Researcher: The target is a type II toxin-antitoxin system MqsA family antitoxin from Listeria.

Target sequence: MKIHQNDLFRLMDVEVEEREEVLQKNNRNSNVKHAQAYQADDVKRLRAKLQMSQKVFAKLMGSSIRTIEYWEAGAKKTSGAANRLMQVFDLDPELPEALGLIEKNE

Starting minibinder: SSDDADQLFGTAILILLAGWRRGGGKISPEVIEEADQIYERAVAIARASDDDDDDDDDDENIRIGKNNYRQIKSAVLS

This is the structural model for those sequences.
């Protein structure tokens, strides 16, 4: 249900705002929750959820199609930056289009 | 370590996206500056952690993080 995913995204948004003082102290990373690690099956599931080809998903993730292939085969682990980005898109699947990063044909 | 840089790239990206959503599809200059500071710290850590380890996976993760940040920053500014 989308409400539960949006609630989590709002929680991250509130945490960012409440930590403005911490950012001024140059120690921001200690107050942000770590993103989950996306395993091969998680990456495949997310891409299917977004209804994207590997080529389109690679563009979305700022990666090569070969990188997506390696992630989905379990041959290479995802980075923390990639995990964060996937977490956000998993919680808000309409965000890629809303940001203008892709246009989807449904 | 390169792991710390990787987490900071993710944090900088999150700040951009959360700020963009809070602003209703707009992002304030203060949020951009905040994210840029964290991004610069990530880059500095990545350079300092390049201590002859020769781990290609770490180099790839740094490149992905930089590319992700650049792409997202461009999107929230457009």
């Amino acid at each position: 249900m989308k409400i539960h995913q949006n609630d989590l995204f709002r929680l991250m948004d509130v945490e960012v705002e409440e930590r403005e003082e911490v950012l001024q102290k140059n120690n921001r990373n200690s107050n942000v929750k770590h993103a989950q690690a996306y395993q091969a099956d998680d990456v495949k599931r997310l891409r299917a959820k977004l209804q994207m080809s590997q080529k389109v998903f690679a563009k979305l993730m700022g990666s090569s199609i070969r990188t997506i292939e390696y992630w989905e085969a379990g041959a290479k682990k995802t980075s923390g930056a990639a995990n964060r980005l996937m977490q956000v898109f998993d919680l808000d699947p309409e965000l890629p289009e809303a940001l203008g990063l892709i246009e989807k044909n449904e | 370590s390169s792991d710390d840089a990787d987490q900071l790239f993710g944090t900088a990206i999150l700040i951009l996206l959360a700020g963009w959503r809070r602003g209703g599809g707009k992002i304030s200059p203060e949020v951009i500056e905040e994210a840029d500071q964290i991004y610069e710290r990530a880059v500095a850590i990545a350079r300092a952690s390049d201590d002859d380890d020769d781990d290609d996976d770490d180099d790839e993760n740094i490149r992905i993080g930089k590319n992700n940040y650049r792409q997202i920053k461009s999107a929230v500014l457009s």

Modeller: Every structure and outcome here is a computed prediction, with no experimental confirmation.

Researcher: Does the p.Glu34Asp/p.Gly65Tyr candidate hold onto the target as well as the starting design?

Modeller: No, it is predicted to hold on less well. Asp34, in the binder's second helix, keeps the salt bridge to target Arg28. Tyr65, in the third, rests against target Ala81 and hydrogen-bonds to Ser79. However, binder Asp6 and Asn61 lose their contacts with that serine, and Asp6 its bond to the target's Gly80 backbone. The ring may be crowding them out.

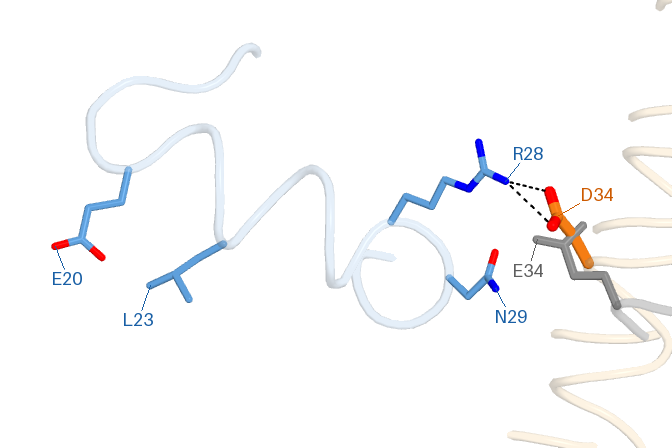
The p.Glu34Asp site near target Arg28 and Asn29, with the old side chain gray, the new one orange and target residues blue. Only one of the repeated predictions is pictured each time, with dashes for its possible hydrogen bonds; some don't hold up in repeat predictions, and the text doesn't count them.

Researcher: What would you expect from p.Asp6Phe/p.Leu14Trp/p.Glu60Tyr?

Modeller: Expect much weaker binding, with no reliable placement of the binder. The swaps remove Asp6's hydrogen bond to target Gly80, Glu60's to target Thr67, and Leu14's fit against target Met12 and Arg84. Three large rings may be too much bulk, but none can be singled out.

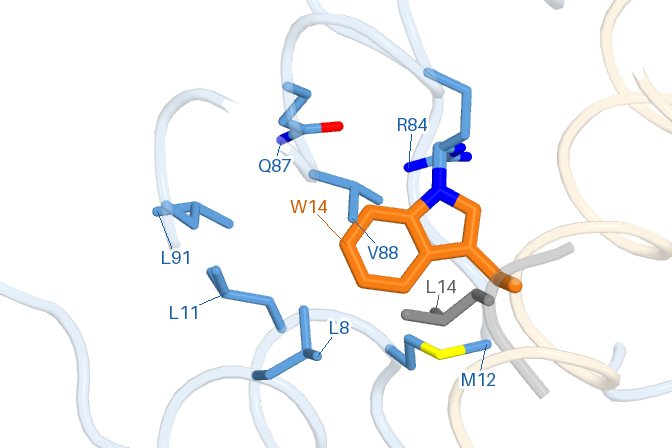
The p.Leu14Trp site with target Leu11, Met12, Arg84 and Val88.

Researcher: Does p.Gln37Asn help or hurt?

Modeller: Neither, by prediction. Neither amide makes lasting contact with the target from this spot on the second helix, so the shortening probably goes unnoticed. The starting design stays.

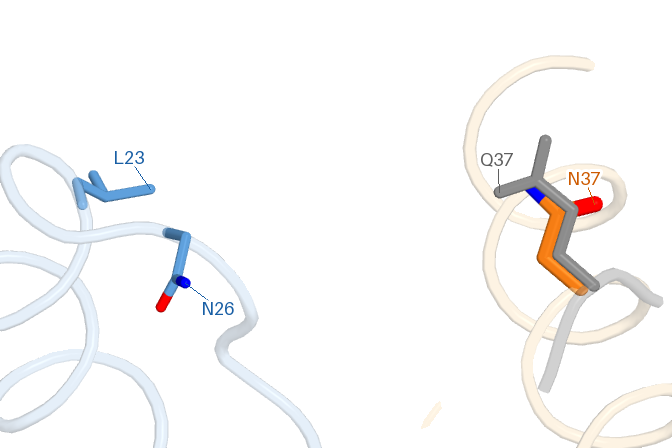
The p.Gln37Asn site with target Leu23 and Asn26.

Researcher: Is p.Asp6Glu/p.Gln7Asn an improvement?

Modeller: Yes, a predicted improvement, and it becomes the best design so far. Both first-helix residues keep their partners: Glu6 lies against target Ser79 and Gly80, still bonded to the latter's backbone, and Asn7 against target His34. Elsewhere, binder Glu60 gains a salt bridge to target Lys76. A subtle reseating may explain the gain, since the local contacts don't.

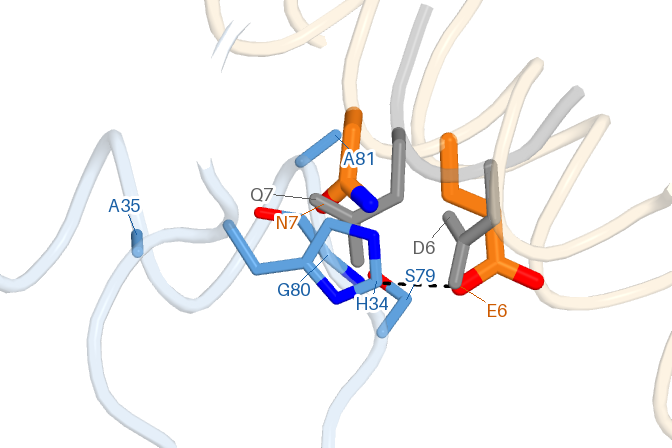
The p.Asp6Glu/p.Gln7Asn sites with target His34, Ser79 and Gly80.

Researcher: Is p.Glu34Tyr/p.Asn61Thr an upgrade or a downgrade?

Modeller: A large downgrade in the model. Binder Glu34, now paired with target Arg19, trades that salt bridge for a tyrosine contact with target Leu23. Thr61 only grazes target Ser79, where the asparagine sat closely. Binder Asn7, Ala18 and Asn68 also lose contacts, suggesting a disturbance across the interface that either swap could cause.

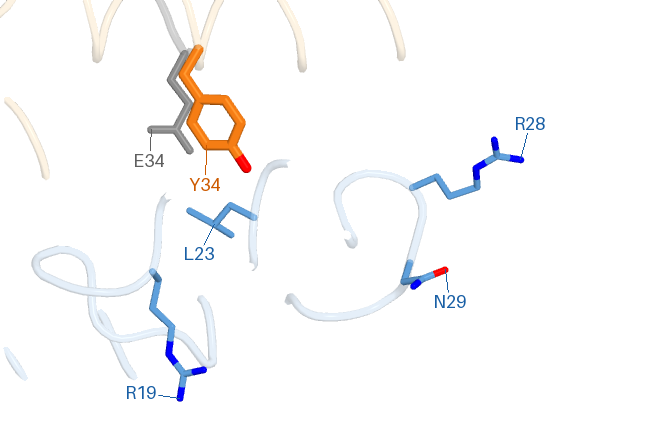
The p.Glu34Tyr site with target Arg19 and Leu23.

Researcher: Does p.Trp20Ile enhance binding?

Modeller: No, it sharply reduces predicted binding. The first-helix tryptophan covers target Leu95, Ala98 and Leu99, whereas isoleucine leaves that patch and merely brushes target Met1. Binder Leu17 loses Leu95 too, and new contacts by binder Ile64 don't compensate. This hydrophobic surface seems to need the ring's reach and breadth.

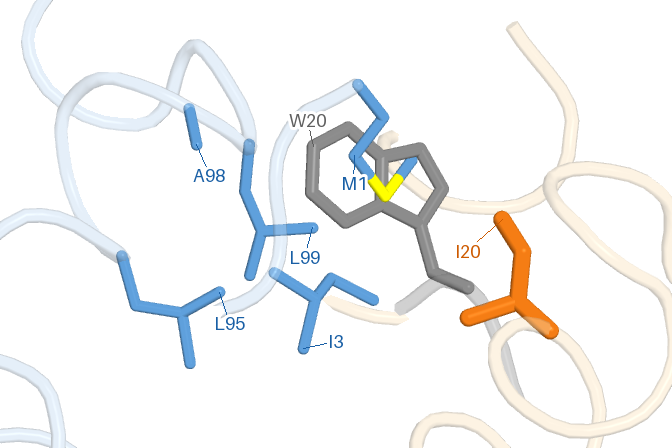
The p.Trp20Ile site with target Met1, Leu95, Ala98 and Leu99.

Researcher: Does p.Leu14Val/p.Glu34Asn hold on as well as the best design so far?

Modeller: No, the computed hold is weaker. Val14, midway along the first helix, keeps target Arg84 but exchanges Glu15 for Leu11 and Met12. Neutral Asn34 gives up the salt bridge to target Arg19. The cost could lie in the lost charge or the shorter, branched valine.

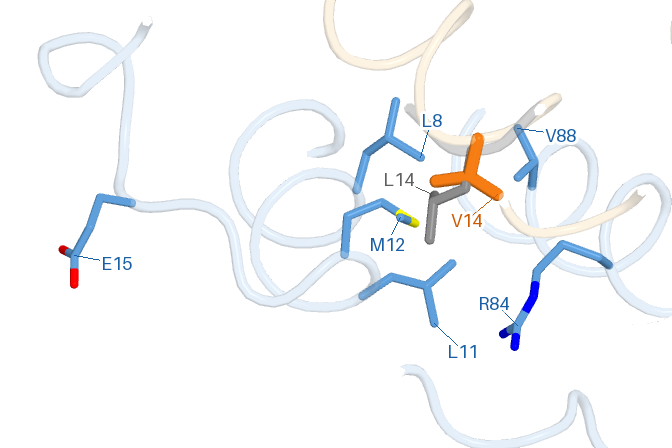
The p.Leu14Val site with target Leu11, Met12, Glu15 and Arg84.

Researcher: What would you expect from p.Leu14Val/p.Asn68Phe/p.Val76Thr?

Modeller: Expect far weaker binding. Val14 again moves toward target Leu11 and Met12, while Thr76, like the valine, hardly reaches target Leu99. Phe68, in the third helix, contacts target Met61, Ala81, Ala82 and Leu85 but cannot make asparagine's hydrogen bond to the Met61 backbone. Binder Asn7 and Ala75 lose contacts as well, so the ring may wedge the surfaces apart, though valine remains a suspect.

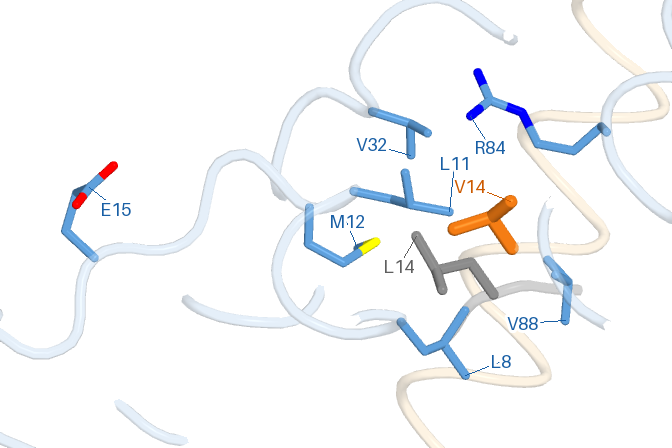
The p.Leu14Val site with target Leu11, Met12, Val32 and Arg84.

Researcher: Does p.Glu34Asp alone help or hurt?

Modeller: Neither, in the prediction, so Glu34 stays. The shorter acid loses the salt bridge to target Arg19 and just skims Lys25, making that bridge look dispensable. This also casts suspicion on binder Tyr65 in the first candidate, although the background differs.

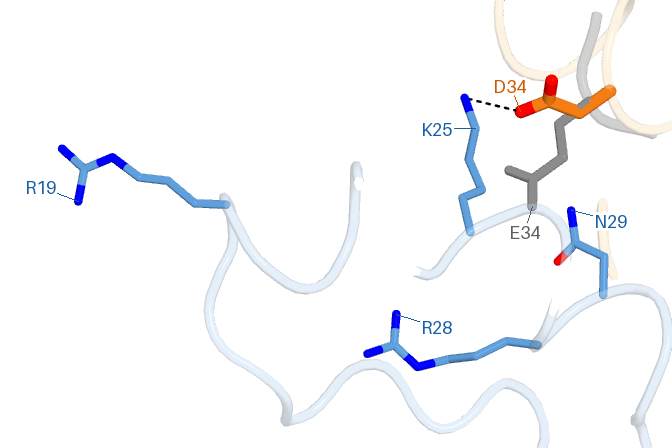
The p.Glu34Asp site with target Arg19, Lys25 and Arg28.

Researcher: Is p.Arg22Leu/p.Arg41His/p.Ala75His an improvement?

Modeller: No, a severe predicted regression, with no trustworthy bound structure. Before the swaps, binder Arg22 lies against target Phe9, Arg41 grazes target Ser30, and Ala75 tucks against target Leu99 and Leu101. A larger, polar histidine may suit those leucines poorly, but losing Arg22 could matter too.

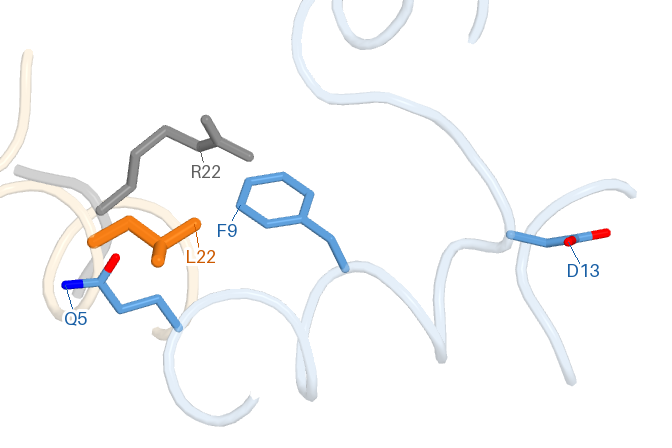
The p.Arg22Leu site with target Gln5, Phe9 and Asp13.

Researcher: Is p.Arg41His by itself an upgrade or a downgrade?

Modeller: A sideways move in the model, and it isn't kept. The second helix loses only a glancing touch on target Ser30, while binder Ala18 switches from target Met12 to Phe9. The previous loss therefore probably involves position 22, 75 or both.

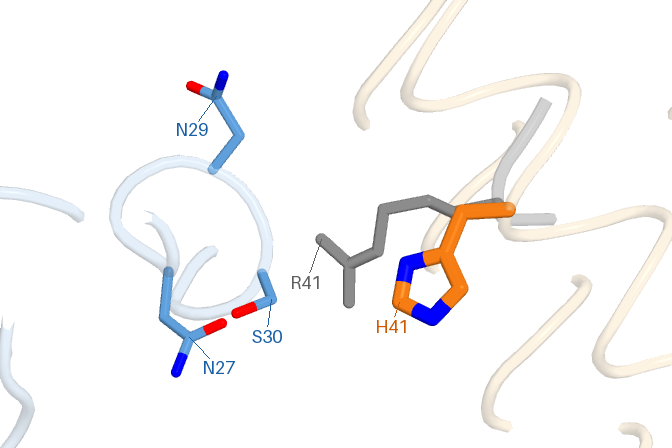
The p.Arg41His site with target Asn27, Asn29 and Ser30.

Researcher: Does p.Glu6Tyr/p.Leu14Gln/p.Ala18Met enhance binding?

Modeller: No, predicted binding falls steeply, and the binder finds no dependable position. Tyrosine replaces the residue bonded to target Gly80, glutamine makes the contact with target Glu15 and Arg84 polar, and methionine adds length against target Met12. Any could contribute, though this echoes the earlier candidate with a ring at binder position 6 and no Leu14.

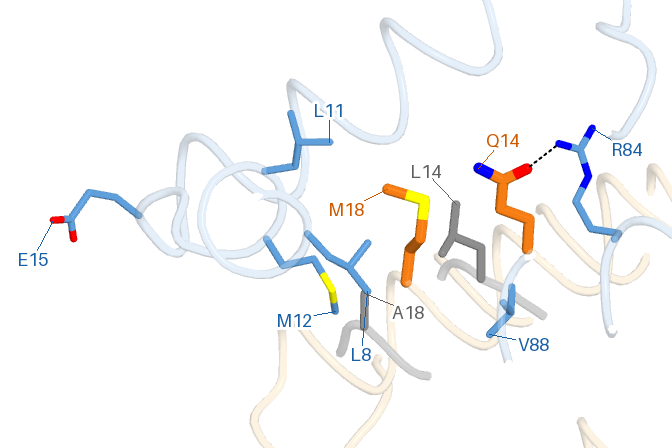
The p.Leu14Gln/p.Ala18Met sites with target Leu8, Met12, Glu15 and Arg84.

Researcher: Does p.Ala18Val hold on as well?

Modeller: Yes, and even better by prediction, making this the best design so far. On the first helix, valine keeps alanine's contact with target Met12 and also reaches Leu8, while binder Arg21 settles against target Leu95. The two extra methyl groups probably fill spare hydrophobic space.

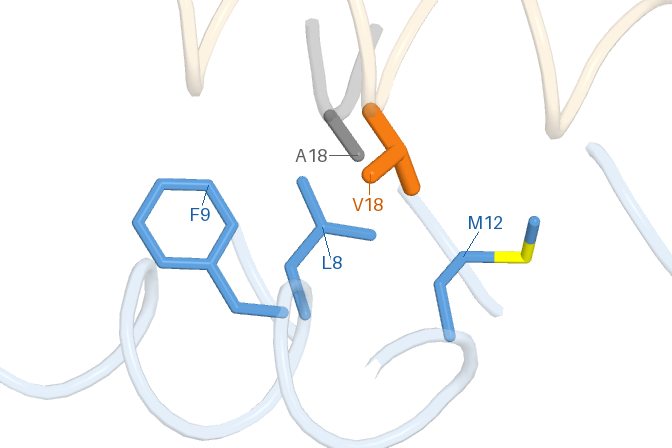
The p.Ala18Val site with target Leu8, Phe9 and Met12.

Researcher: What would you expect from p.Glu6Ser?

Modeller: Expect roughly unchanged binding, so Glu6 stays. In this design it holds target Ala81 through a backbone-to-backbone hydrogen bond. Serine preserves that and adds bonds to target Ser79 and the Gly80 and Ala81 backbone. These bring no clear gain, but the negative charge appears unnecessary.

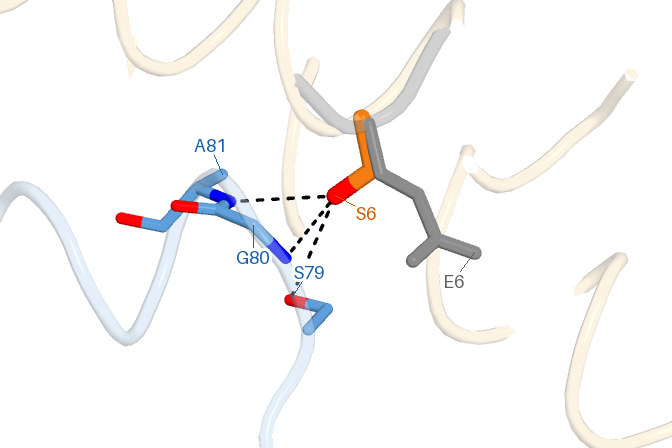
The p.Glu6Ser site with target Ser79, Gly80 and Ala81.

Researcher: Does p.Leu17Ile/p.Asn61Asp help or hurt?

Modeller: Neither, as modelled, and the pair isn't kept. Ile17 meets target Val88 and Leu95 just as leucine does. Asp61 stays against target Ser79 and adds a salt bridge to Lys76, but binder Arg22 comes close to target Arg28. That repulsion may offset the new attraction.

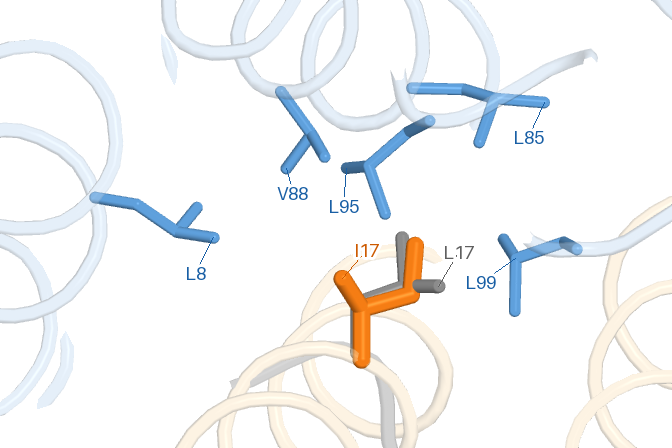
The p.Leu17Ile site with target Val88, Leu95 and Leu99.

Researcher: Is p.Glu6Asp/p.Ile13Val/p.Ala75Ile an improvement?

Modeller: No, a predicted regression. Asp6 keeps the backbone bond to target Ala81 and adds contact with Gly80, while Val13, like isoleucine, only brushes target Leu85. Ile75 still meets target Leu99 and Leu101, but binder Ile72 comes off Leu85. Extra bulk at 75 may lift the end of the third helix, though that swap isn't isolated.

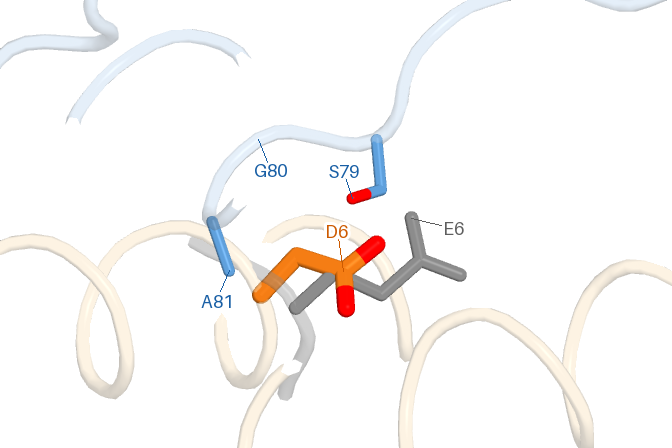
The p.Glu6Asp site with target Ser79, Gly80 and Ala81.

Researcher: Is p.Glu6Ser/p.Ile64Asp/p.Asn68Ser an upgrade or a downgrade?

Modeller: A predicted upgrade, and all three swaps enter the best design so far. Ser6 bonds to the backbone of target Gly80 and Ala81. In the third helix, Asp64 replaces isoleucine's loose touches with a hydrogen bond to target Ser63. Ser68 keeps the bond to the target's Met61 backbone but gives up Leu85, which binder Ile13 now meets firmly. Binder Gln71 also bonds to the target's Lys59 backbone. Since Ser6 alone changes little, the smaller polar pair probably helps by letting the helices settle closer.

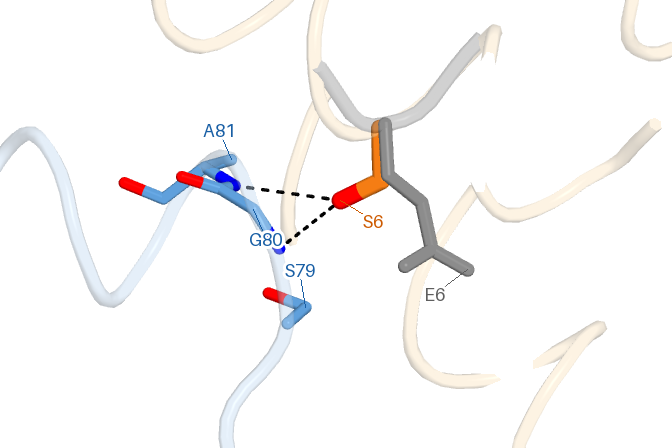
The p.Glu6Ser site beside target Ser79, Gly80 and Ala81.

Researcher: Does p.Gly10Asp/p.Thr11Ile/p.Asp57Tyr enhance binding?

Modeller: No, it greatly reduces computed binding. Asp10 gains a salt bridge to target Arg84, and Ile11 presses on target Asn29 and Val32, all previously faint contacts. But Tyr57 abandons aspartate's salt bridge to target Lys76, the binder shifts, and its Ser6 loses every bond to target Gly80 and Ala81. Glycine may be what lets the first helix approach so closely, though the blame can't be divided.

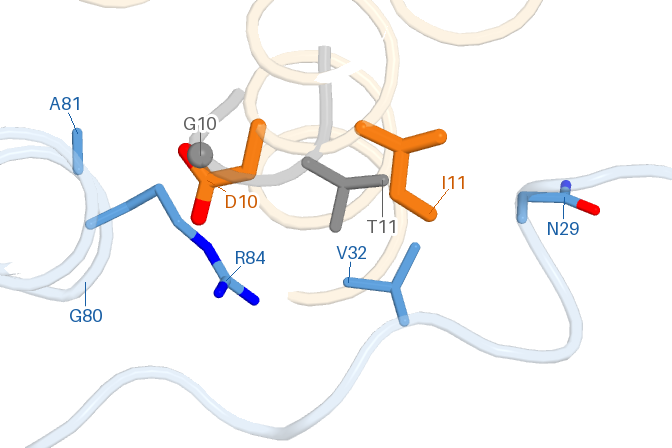
The p.Gly10Asp/p.Thr11Ile sites with target Asn29, Val32, Gly80, Ala81 and Arg84.

Researcher: Does p.Ile15His hold on as well?

Modeller: Yes, about as well by prediction, and Ile15 stays. Isoleucine skims target Met12 and Asn29, whereas histidine leans on Glu15 and Arg19. Binder Leu14 loses target Met12 while binder Arg22 picks it up, so contacts seem redistributed without net benefit.

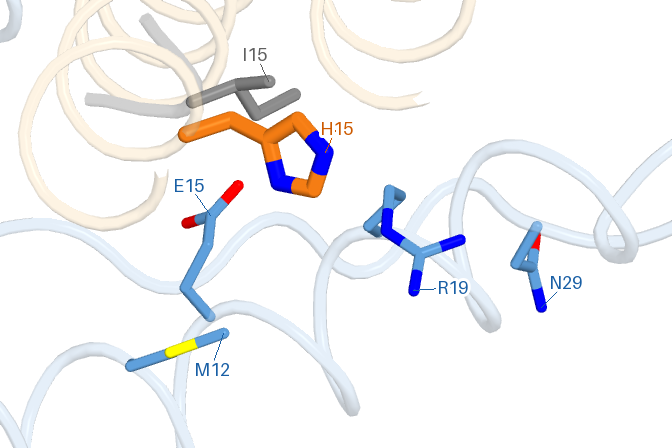
The p.Ile15His site with target Met12, Glu15, Arg19 and Asn29.

Researcher: Which design comes out best overall?

Modeller: The one carrying p.Asp6Ser/p.Gln7Asn/p.Ala18Val/p.Ile64Asp/p.Asn68Ser. It is predicted to bind far better than the start, with a confidently modelled interface.

Final sequence: SSDDASNLFGTAILILLVGWRRGGGKISPEVIEEADQIYERAVAIARASDDDDDDDDDDENIRDGKNSYRQIKSAVLS

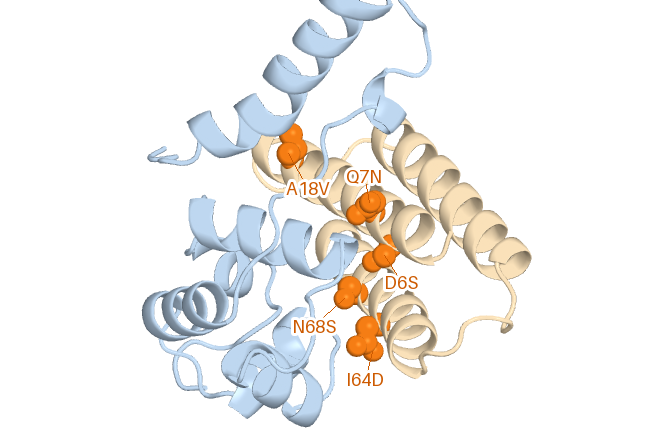
The whole final complex, with the target pale blue, the binder pale orange and side chains that differ from the start as orange spheres.

Researcher: What does this target want from a binder?

Modeller: The predictions favor a closely fitted hydrophobic center. The clearest cases are binder Trp20 over target Leu95, Ala98 and Leu99, and Val18 against target Leu8 and Met12. Binder Leu14 also meets Met12, position 17 takes leucine or isoleucine against target Val88, and binder Ile13 and Ile72 cover target Leu85.

Around that center, they favor modest polar side chains: binder Ser6 at target Gly80 and Ala81, Asn7 at His34, Asp64 at Ser63, and Ser68 at the Met61 backbone. Binder Asp57 and Glu60 complement target Lys76, while binder Arg21 and Arg22 pair with target Asp92 and Asp13. Binder positions 15, 37 and 41 tolerate the swaps tried, and 34 accepts either acid.

The predictions argue against shrinking Trp20. More tentatively, because those swaps come in groups, they disfavor replacing Leu14, enlarging Gly10 or Ala75, and putting aromatic rings at binder positions 6, 65 or 68. Added contacts are a poor trade when they displace the ones already seating the binder.